Scientist: The binder covers a patch of helices and loops on dihydrofolate reductase from a Betaproteobacteria bacterium, where exposed hydrophobic side chains lie among lysines and arginines.

The target is MSFDRRAQGVCLVVAYARQRVIGRDGAMPWHLPEDLKHFRSLTLDASIVMGRQTFESIGKALPRRRNIVITRNPSWHCEGAVVATSFEQALALAAPGEVYIIGGGQIYQIALAHADRAVVTEIELEVAGDTYFPELAPTCWAEVAHIKGISSQGLSYRFVDYRRTHS

The starting minibinder, 78 residues long, is QFPENFTEEEMKKGFEILAEVLKNSEKGKELIEKYGSTDAVMLYGNYKEAEKLLIKNGYSKKEASKIYDIAMEYAPKQ

Predicted structure:
């Protein structure tokens, strides 16, 4: 079960714990298979944009997506990945359709100025972290839908669809 | 619906290979015990570790890449 995909737009895709923690030491401090299914369902057959560290943490290009990797190193390359040297270049290299921004923290910060949607997994977990998702200001962003769940291991979460509200 | 190049049966076979190979690592065994094989395959996530295990279990580098891709396509659909 996942939210609808749009014909165009820039969508942030993220899972975070309380206080918007997204990582610790380069990894997520939780296991939530339901989020991986949600992520795949949303992003399949679309462009995904990420930083190099996120790509390397995945280990190879995700199948059936246009994998766009942002890095300052113009000689970096990997099979199945399209290389961009800026966020603007990454957007220009994306296939037609909605573009999904999948992290990490520095990429989310840059992308926030461009995004008009955020699909967020909010996890009811208190953990220490060193990487955070930026605040979606309530004056500029509104929830339009959510789906609540509890994982097989008892972890409570919500999938939330946020949209930018000013015109 | 499905990846254009694989039948459901082919995807299931690829998934089953990776799930079985994960039992040959402490991380993989722990994930399978806690979450079941389908979720463990998704949670394992790191291709370089999966490649090492698959090569250790007799698969070529090309076979390992294909098995991983099939398993990553199949597991989330369950």
């Amino acid at each position: 079960m996942s939210f609808d995909r749009r014909a165009q737009g820039v969508c942030l895709v993220v899972a975070y714990a309380r206080q918007r923690v997204i990582g610790r030491d380069g990894a997520m401090p939780w296991h939530l298979p339901e989020d991986l299914k949600h992520f795949r369902s949303l992003t399949l057959d679309a462009s995904i944009v990420m930083g190099r560290q996120t790509f390397e943490s995945i280990g190879k290009a995700l199948p059936r997506r246009r994998n766009i990797v942002i890095t300052r190193n113009p000689s970096w390359h990997c099979e199945g990945a399209v290389v961009a040297t800026s966020f603007e270049q990454a957007l220009a290299l994306a296939a037609p359709g909605e573009v999904y921004i999948i992290g990490g923290g520095q990429i989310y910060q840059i992308a926030l100025a461009h995004a008009d949607r955020a699909v967020v997994t909010e996890i009811e977990l208190e953990v220490a972290g060193d990487t955070y998702f930026p605040e979606l200001a309530p004056t500029c962003w509104a929830e339009v839908a959510h789906i609540k769940g509890i994982s097989s291991q008892g972890l409570s979460y919500r999938f939330v669809d946020y949209r930018r509200t000013h015109s | 619906q499905f990846p254009e190049n694989f039948t459901e049966e082919e995807m299931k076979k690829g998934f089953e290979i990776l799930a079985e190979v994960l039992k040959n690592s402490e991380k993989g065994k722990e994930l399978i015990e806690k979450y079941g094989s389908t979720d463990a395959v998704m949670l394992y996530g790191n291709y370089k570790e999966a490649e090492k295990l698959l090569i250790k279990n007799g698969y070529s580098k090309k076979e390992a890449s294909k098995i991983y891709d099939i398993a990553m396509e199949y597991a989330p659909k369950q």

How should we read the comparisons?

Colleague: All structures and effects here are computed predictions, and real binding may differ. Each variant is built on the best design so far, the incumbent, and compared with it. Mutations are always in the binder.

Scientist: What does Phe2→Tyr do?

Colleague: It ranks far better and becomes the incumbent. This loop residue only grazes target Arg64 as phenylalanine and has no stable contact as tyrosine, so its own contacts don't explain the gain. Elsewhere, binder Asn46 gains a hydrogen bond to the backbone of target Ser57.

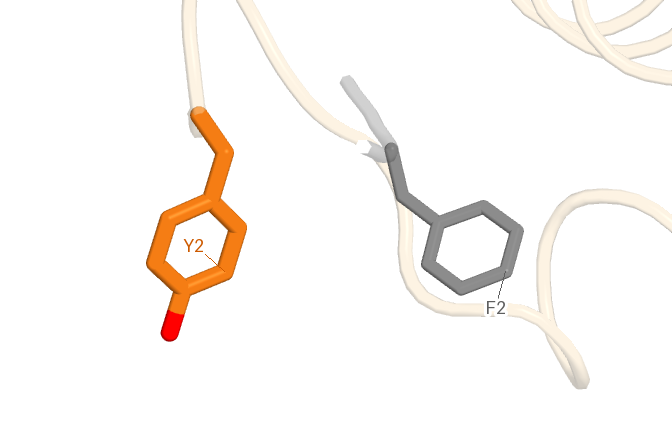
Phe2→Tyr, with the old binder laid onto the new pose, the old side chain gray and the new orange; target residues, blue in these close-ups, are too distant to appear. Here and below, any dashes link polar atoms that lie close in one sampled model; a bond that most other predictions lack is treated as absent in the text.

Scientist: And Met72→Phe, in helix 5?

Colleague: That is a much poorer predicted binder, with no reliable placement on the target. Met72 only brushes target Arg40; perhaps a rigid ring cannot fit where a flexible chain does.

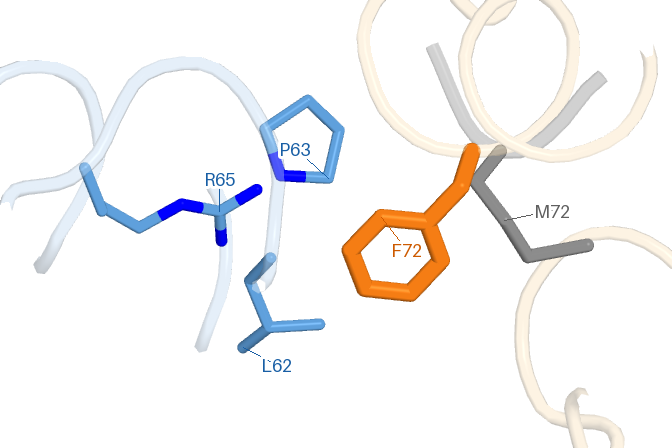
Met72→Phe laid onto the earlier pose, by target Leu62, Pro63 and Arg65.

Scientist: What about Leu43→Met with Tyr47→Trp?

Colleague: The pair is far inferior by the score, and its pose is uncertain. Leu43, in helix 3, rests against target His31 and Pro33. Tyr47, in helix 4, lies along target Gly59 and Lys60 and makes a backbone-to-backbone hydrogen bond with Ile58. Either replacement could spoil a close fit.

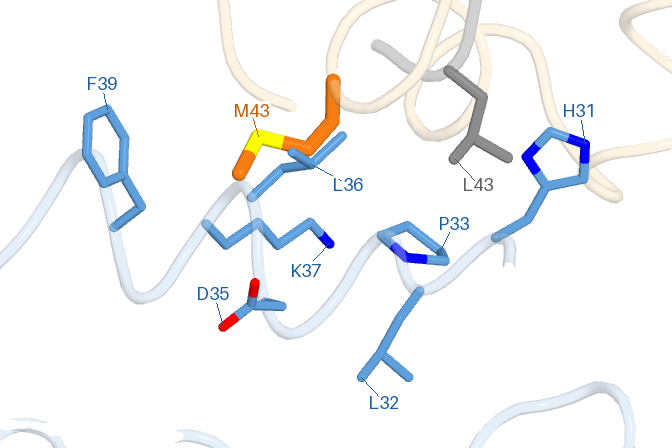
Leu43→Met laid onto the earlier pose, near target His31, Pro33 and Leu36.

Scientist: Suppose we combine Thr38→Val, Ile70→Asn and Pro76→Leu.

Colleague: They are predicted to be beneficial, and all three carry forward. Positions 38 and 70 have no lasting target contact before or after. In helix 5, Pro76 meets only target Arg40, while leucine also reaches Leu36 and Lys37, plausibly covering more nonpolar surface. The pose shifts too: the binder leaves target Gln153, and its Leu43 and Tyr44 gain packing against target Leu36 and Met28, respectively. No single mutation can take the credit.

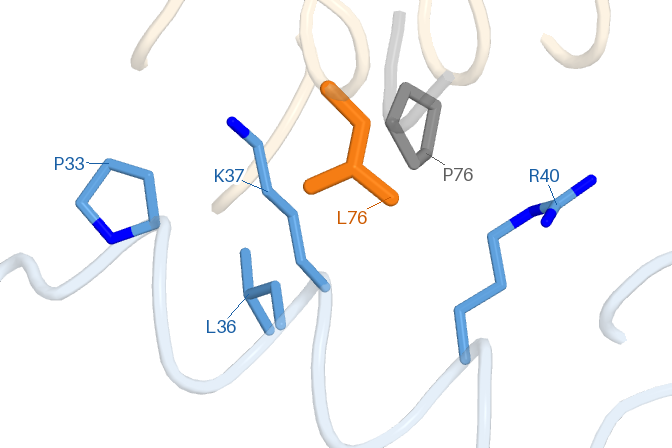
Pro76→Leu beside target Leu36, Lys37 and Arg40.

Scientist: How do Phe6→Val, Asn46→Ile and Ser65→Phe fare?

Colleague: They rank far worse, without a dependable pose. Phe6 has no persistent target contact, but Asn46, in a loop, hydrogen-bonds to the backbone of target Glu56 and Ser57, and Ser65, in helix 5, to target Lys60. Nonpolar side chains cannot make those bonds, a likely cost.

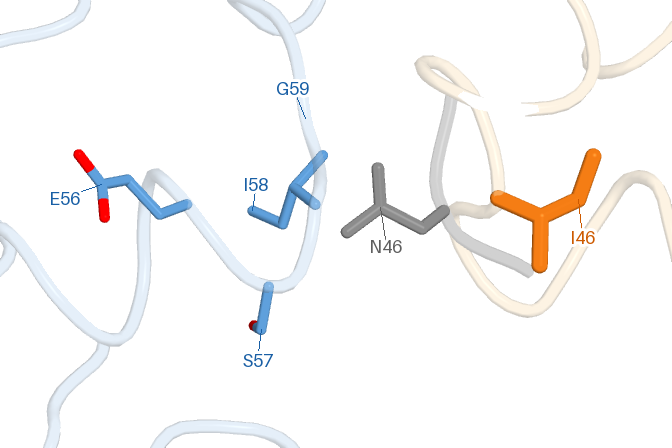
Asn46→Ile laid onto the earlier pose, near target Glu56 and Ser57.

Scientist: What happens with Gln1→Met, Tyr2→Leu and Leu43→Glu?

Colleague: The set is predicted to be very harmful. Position 1 loses a faint touch with target Asp45. Tyr2 by now lies against target Pro63, Arg64 and Arg65, and leucine keeps none of that. Glu43 meets target Pro33 instead of Leu36, putting a charge on nonpolar surface, which is probably unfavorable. The pose moves, and binder Tyr44 loses its hydrogen bond to the backbone of target Leu32.

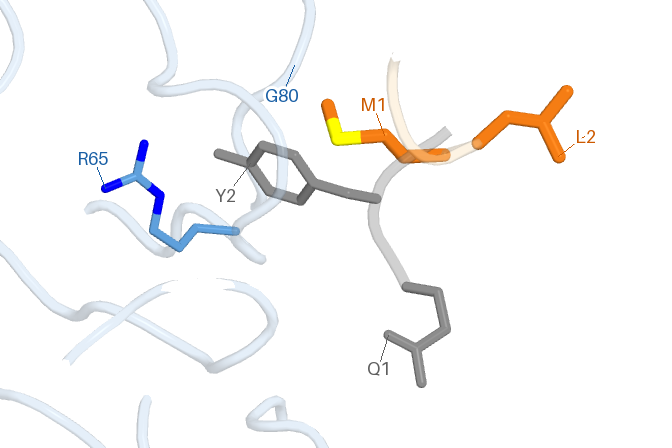
Tyr2→Leu and Gln1→Met, with the old binder laid onto the new pose, near target Arg65 and Gly80.

Scientist: And Tyr68→Phe with Leu76→Val?

Colleague: By the score, that variant is greatly inferior. Position 68, in helix 5, keeps its packing against target Lys60, while Val76 retains target Lys37 but loses Leu36 and Arg40. Valine may be too short, though the missing tyrosine hydroxyl could also matter.

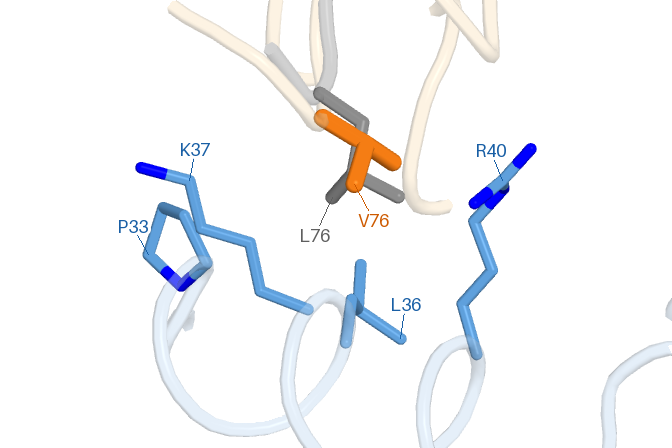
Leu76→Val with target Leu36, Lys37 and Arg40.

Scientist: What of Leu43→Phe alone?

Colleague: It ranks worse. The ring keeps target Leu36 and adds Pro33, but binder Glu73 loses its packing against target Arg40. Extra bulk here may disturb the fit elsewhere.

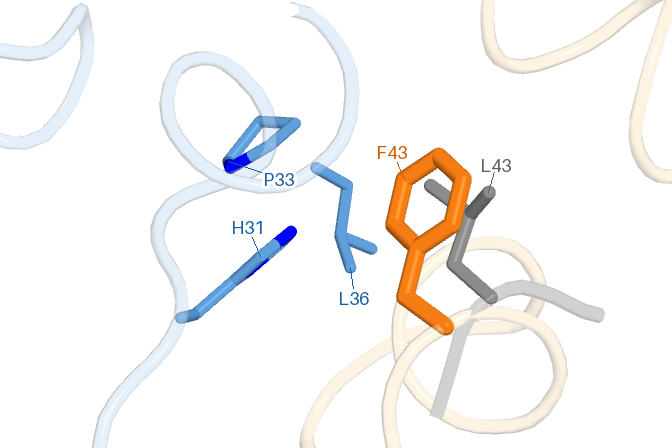
Leu43→Phe beside target His31, Pro33 and Leu36.

Scientist: And its neighbor, Tyr44→His?

Colleague: The predicted effect is strongly deleterious. Tyrosine nestles among target Met28, His31 and Leu36 and hydrogen-bonds to the Leu32 backbone. Histidine contacts only His31, albeit with a hydrogen bond, and seems too small and polar for this spot. Backbone bonds to target Glu56 and Ile58 also disappear.

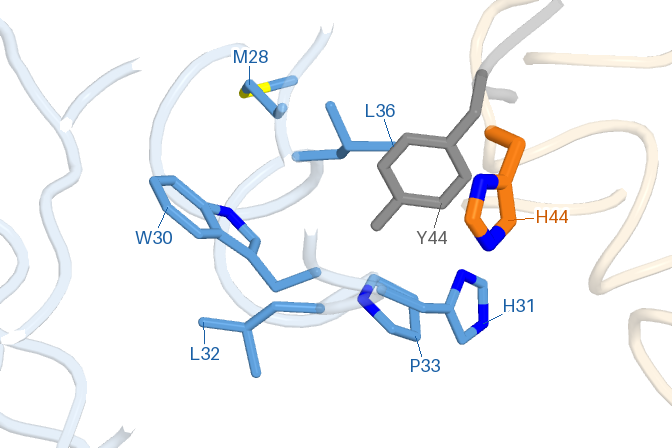
Tyr44→His among target Met28, His31, Leu32 and Leu36.

Scientist: How about Tyr47→Gln with Asp69→Asn?

Colleague: They give a far poorer predicted binder that cannot be placed with confidence. The ring lying on target Gly59 and Lys60 is gone, as is the charge that lets Asp69, in helix 5, form a salt bridge with Lys60. Either loss might suffice.

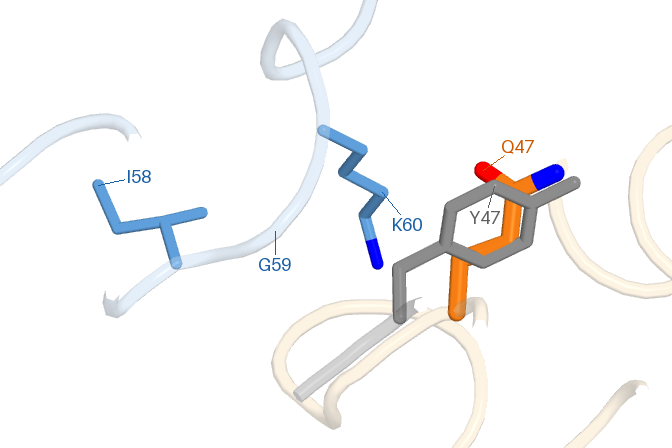
Tyr47→Gln near target Ile58, Gly59 and Lys60.

Scientist: What do Ala40→Leu and Lys56→Glu do?

Colleague: This variant is superior by the score and takes over as incumbent. In helix 3, alanine hardly reaches target His31, whereas leucine packs against it, and binder Tyr35 regains contact there too. Position 56, in helix 4, stays off the interface, though its charge reversal might suit this basic patch. The two effects cannot be separated.

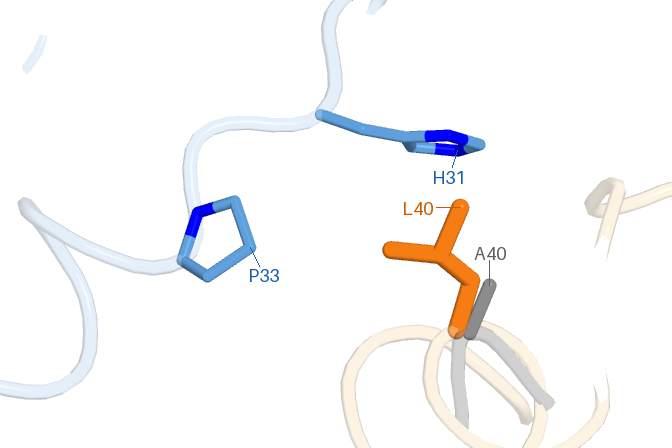
Ala40→Leu beside target His31 and Pro33.

Scientist: Then Glu4→Phe, Leu40→Ala and Leu76→Phe?

Colleague: Together they rank much worse. Phe4 turns a glancing touch with target Arg64 into packing, but Ala40 gives up most of the contact with target His31. Phe76 keeps target Leu36 and Lys37, without the backbone hydrogen bond that Leu76 now makes to Lys37. Binder Tyr2 also loses target Arg65 and Arg66, so the cause may be shared.

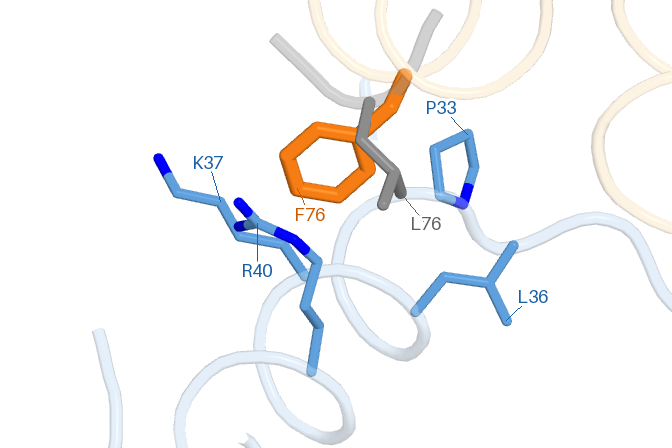
Leu76→Phe with target Leu36, Lys37 and Arg40.

Scientist: Consider Leu40→Arg, Tyr68→Asp and Leu76→Trp.

Colleague: These are predicted to be highly deleterious, and no trustworthy pose emerges. Charges replace the side chains resting on target His31 and Lys60, and a large ring replaces the leucine at target Leu36 and Lys37. Any of these could be responsible.

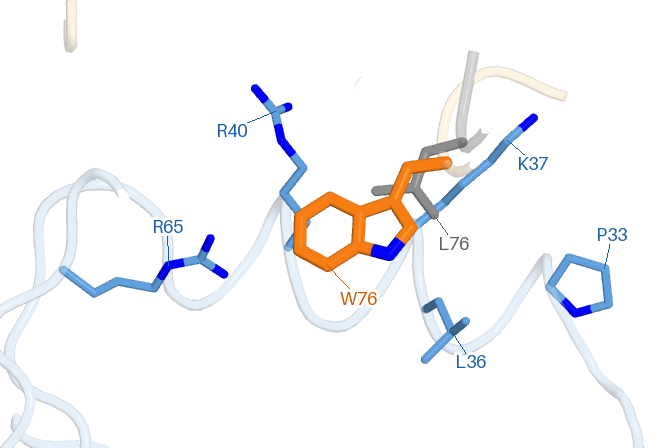
Leu76→Trp near target Leu36, Lys37 and Arg40.

Scientist: What about Leu76→Asn by itself?

Colleague: It is a much poorer predicted binder. Asparagine still touches target Lys37 and hydrogen-bonds to the Leu36 backbone, but no longer packs against Leu36. Since the two side chains are similar in size, leucine's hydrophobic character probably matters.

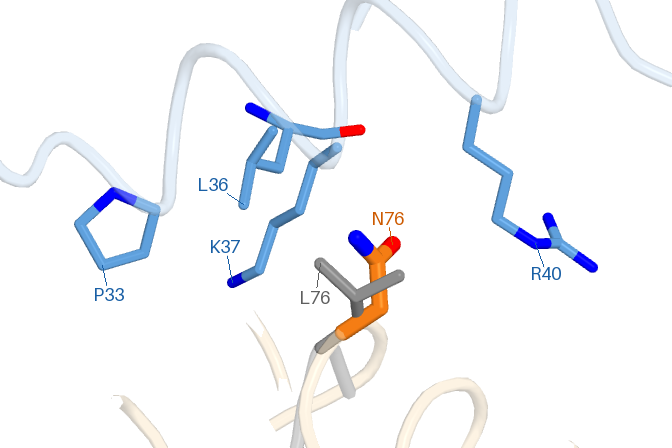
Leu76→Asn beside target Leu36 and Lys37.

Scientist: And Leu43→Phe with Tyr44→Phe?

Colleague: The combination is predicted to be harmful. Position 43 keeps target Pro33 and Leu36. Phe44 stays well packed but loses target Met28 and the bond to the Leu32 backbone, while binder Leu40 comes off target His31. The hydroxyl may be useful, but Leu43→Phe ranks worse even alone.

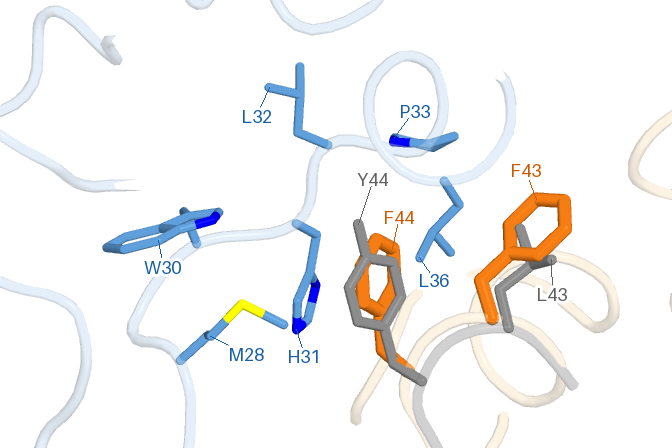
Tyr44→Phe and Leu43→Phe among target Met28, His31, Leu32, Pro33 and Leu36.

Scientist: How does Tyr47→Gln do with Asp69 intact?

Colleague: It ranks far worse, again with an unresolved pose. Glutamine could still make the backbone bond to target Ile58, so the likelier loss is the flat ring against Gly59 and Lys60.

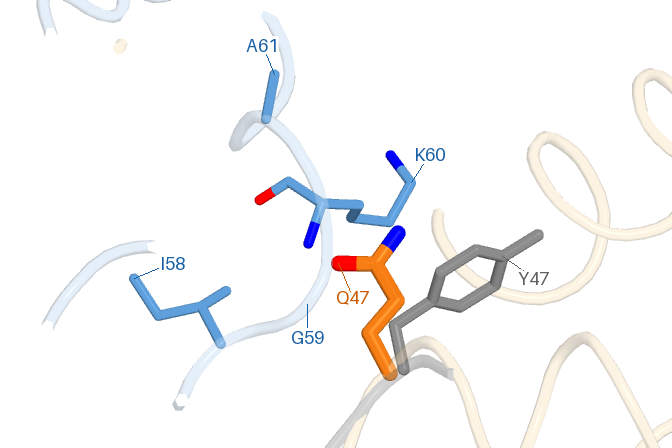
Tyr47→Gln laid onto the earlier pose, by target Ile58, Gly59 and Lys60.

Scientist: What about Phe6→Met, Tyr44→Leu and Leu76→Tyr?

Colleague: The result is far inferior by the score. Met6 loses the contact that Phe6 now has with target Pro63. Leu44 retains only target His31, and Tyr76 trades target Leu36 for Arg40. Binder Asn46 also loses its bonds to the target backbone, suggesting widespread loosening.

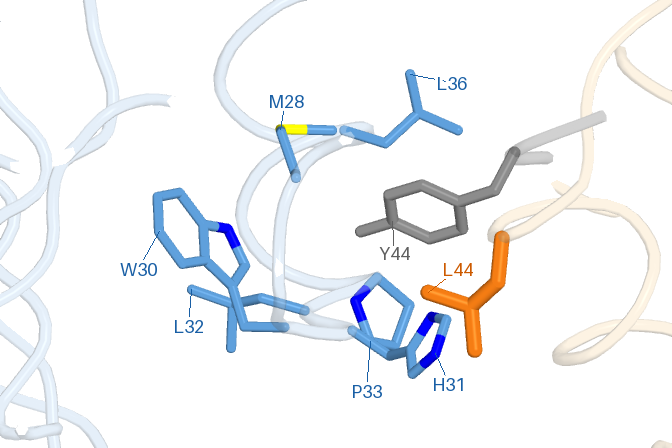
Tyr44→Leu among target Met28, His31, Leu32 and Leu36.

Scientist: And Asn46→Met?

Colleague: That is predicted to be deleterious. Methionine makes no stable contact, forfeiting the bonds to target Glu56 and Ser57. Binder Tyr47, Lys48 and Tyr68 also lose contacts with target Ile58, Gly59 and Lys60, respectively, so the amide appears to help hold this stretch in place.

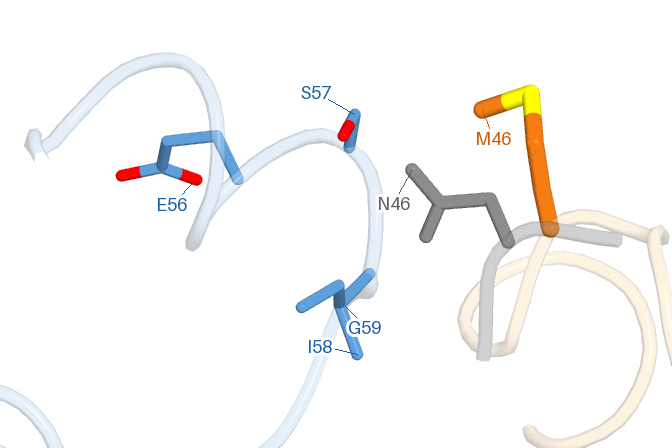
Asn46→Met near target Glu56, Ser57, Ile58 and Gly59.

Scientist: Which design comes out best overall?

Colleague: The one carrying Phe2→Tyr, Thr38→Val, Ala40→Leu, Lys56→Glu, Ile70→Asn and Pro76→Leu. It ranks far better than the start, with a confidently predicted interface.

Its sequence is QYPENFTEEEMKKGFEILAEVLKNSEKGKELIEKYGSVDLVMLYGNYKEAEKLLIENGYSKKEASKIYDNAMEYALKQ

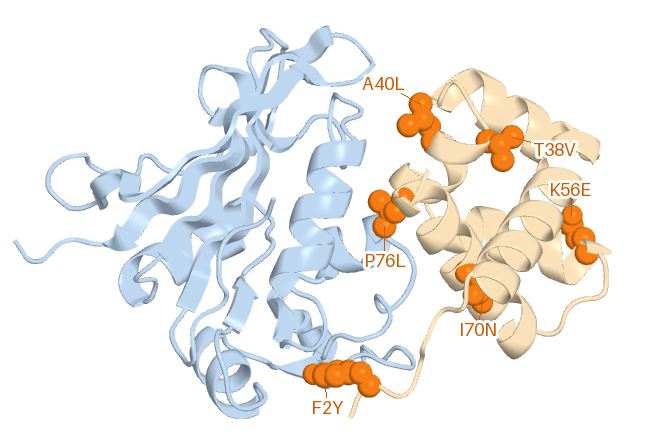
The final complex, with the target pale blue, the binder pale orange and side chains that differ from the start as orange spheres.

Scientist: So what does this target want from a binder?

Colleague: The predictions favor snug hydrophobic packing from target His31 to Lys37, supplied by binder leucines 40, 43 and 76, with the clearest evidence for 43 and 76. They favor tyrosine at 44, fitting among target Met28, His31, Leu32 and Leu36; at 47, against target Gly59 and Lys60; and at 2, which ends up along target Arg64 to Arg66. Position 46 suits an amide that bonds to the backbone of target Glu56 and Ser57.

In the model, binder Ser65, Tyr68 and Asp69 surround target Lys60, and binder Glu73 pairs with target Arg40, though none is tested alone. The predictions argue against phenylalanine at 43 or 72, a polar residue at 76, smaller polar replacements for Tyr44 or Tyr47, and a nonpolar side chain at 46.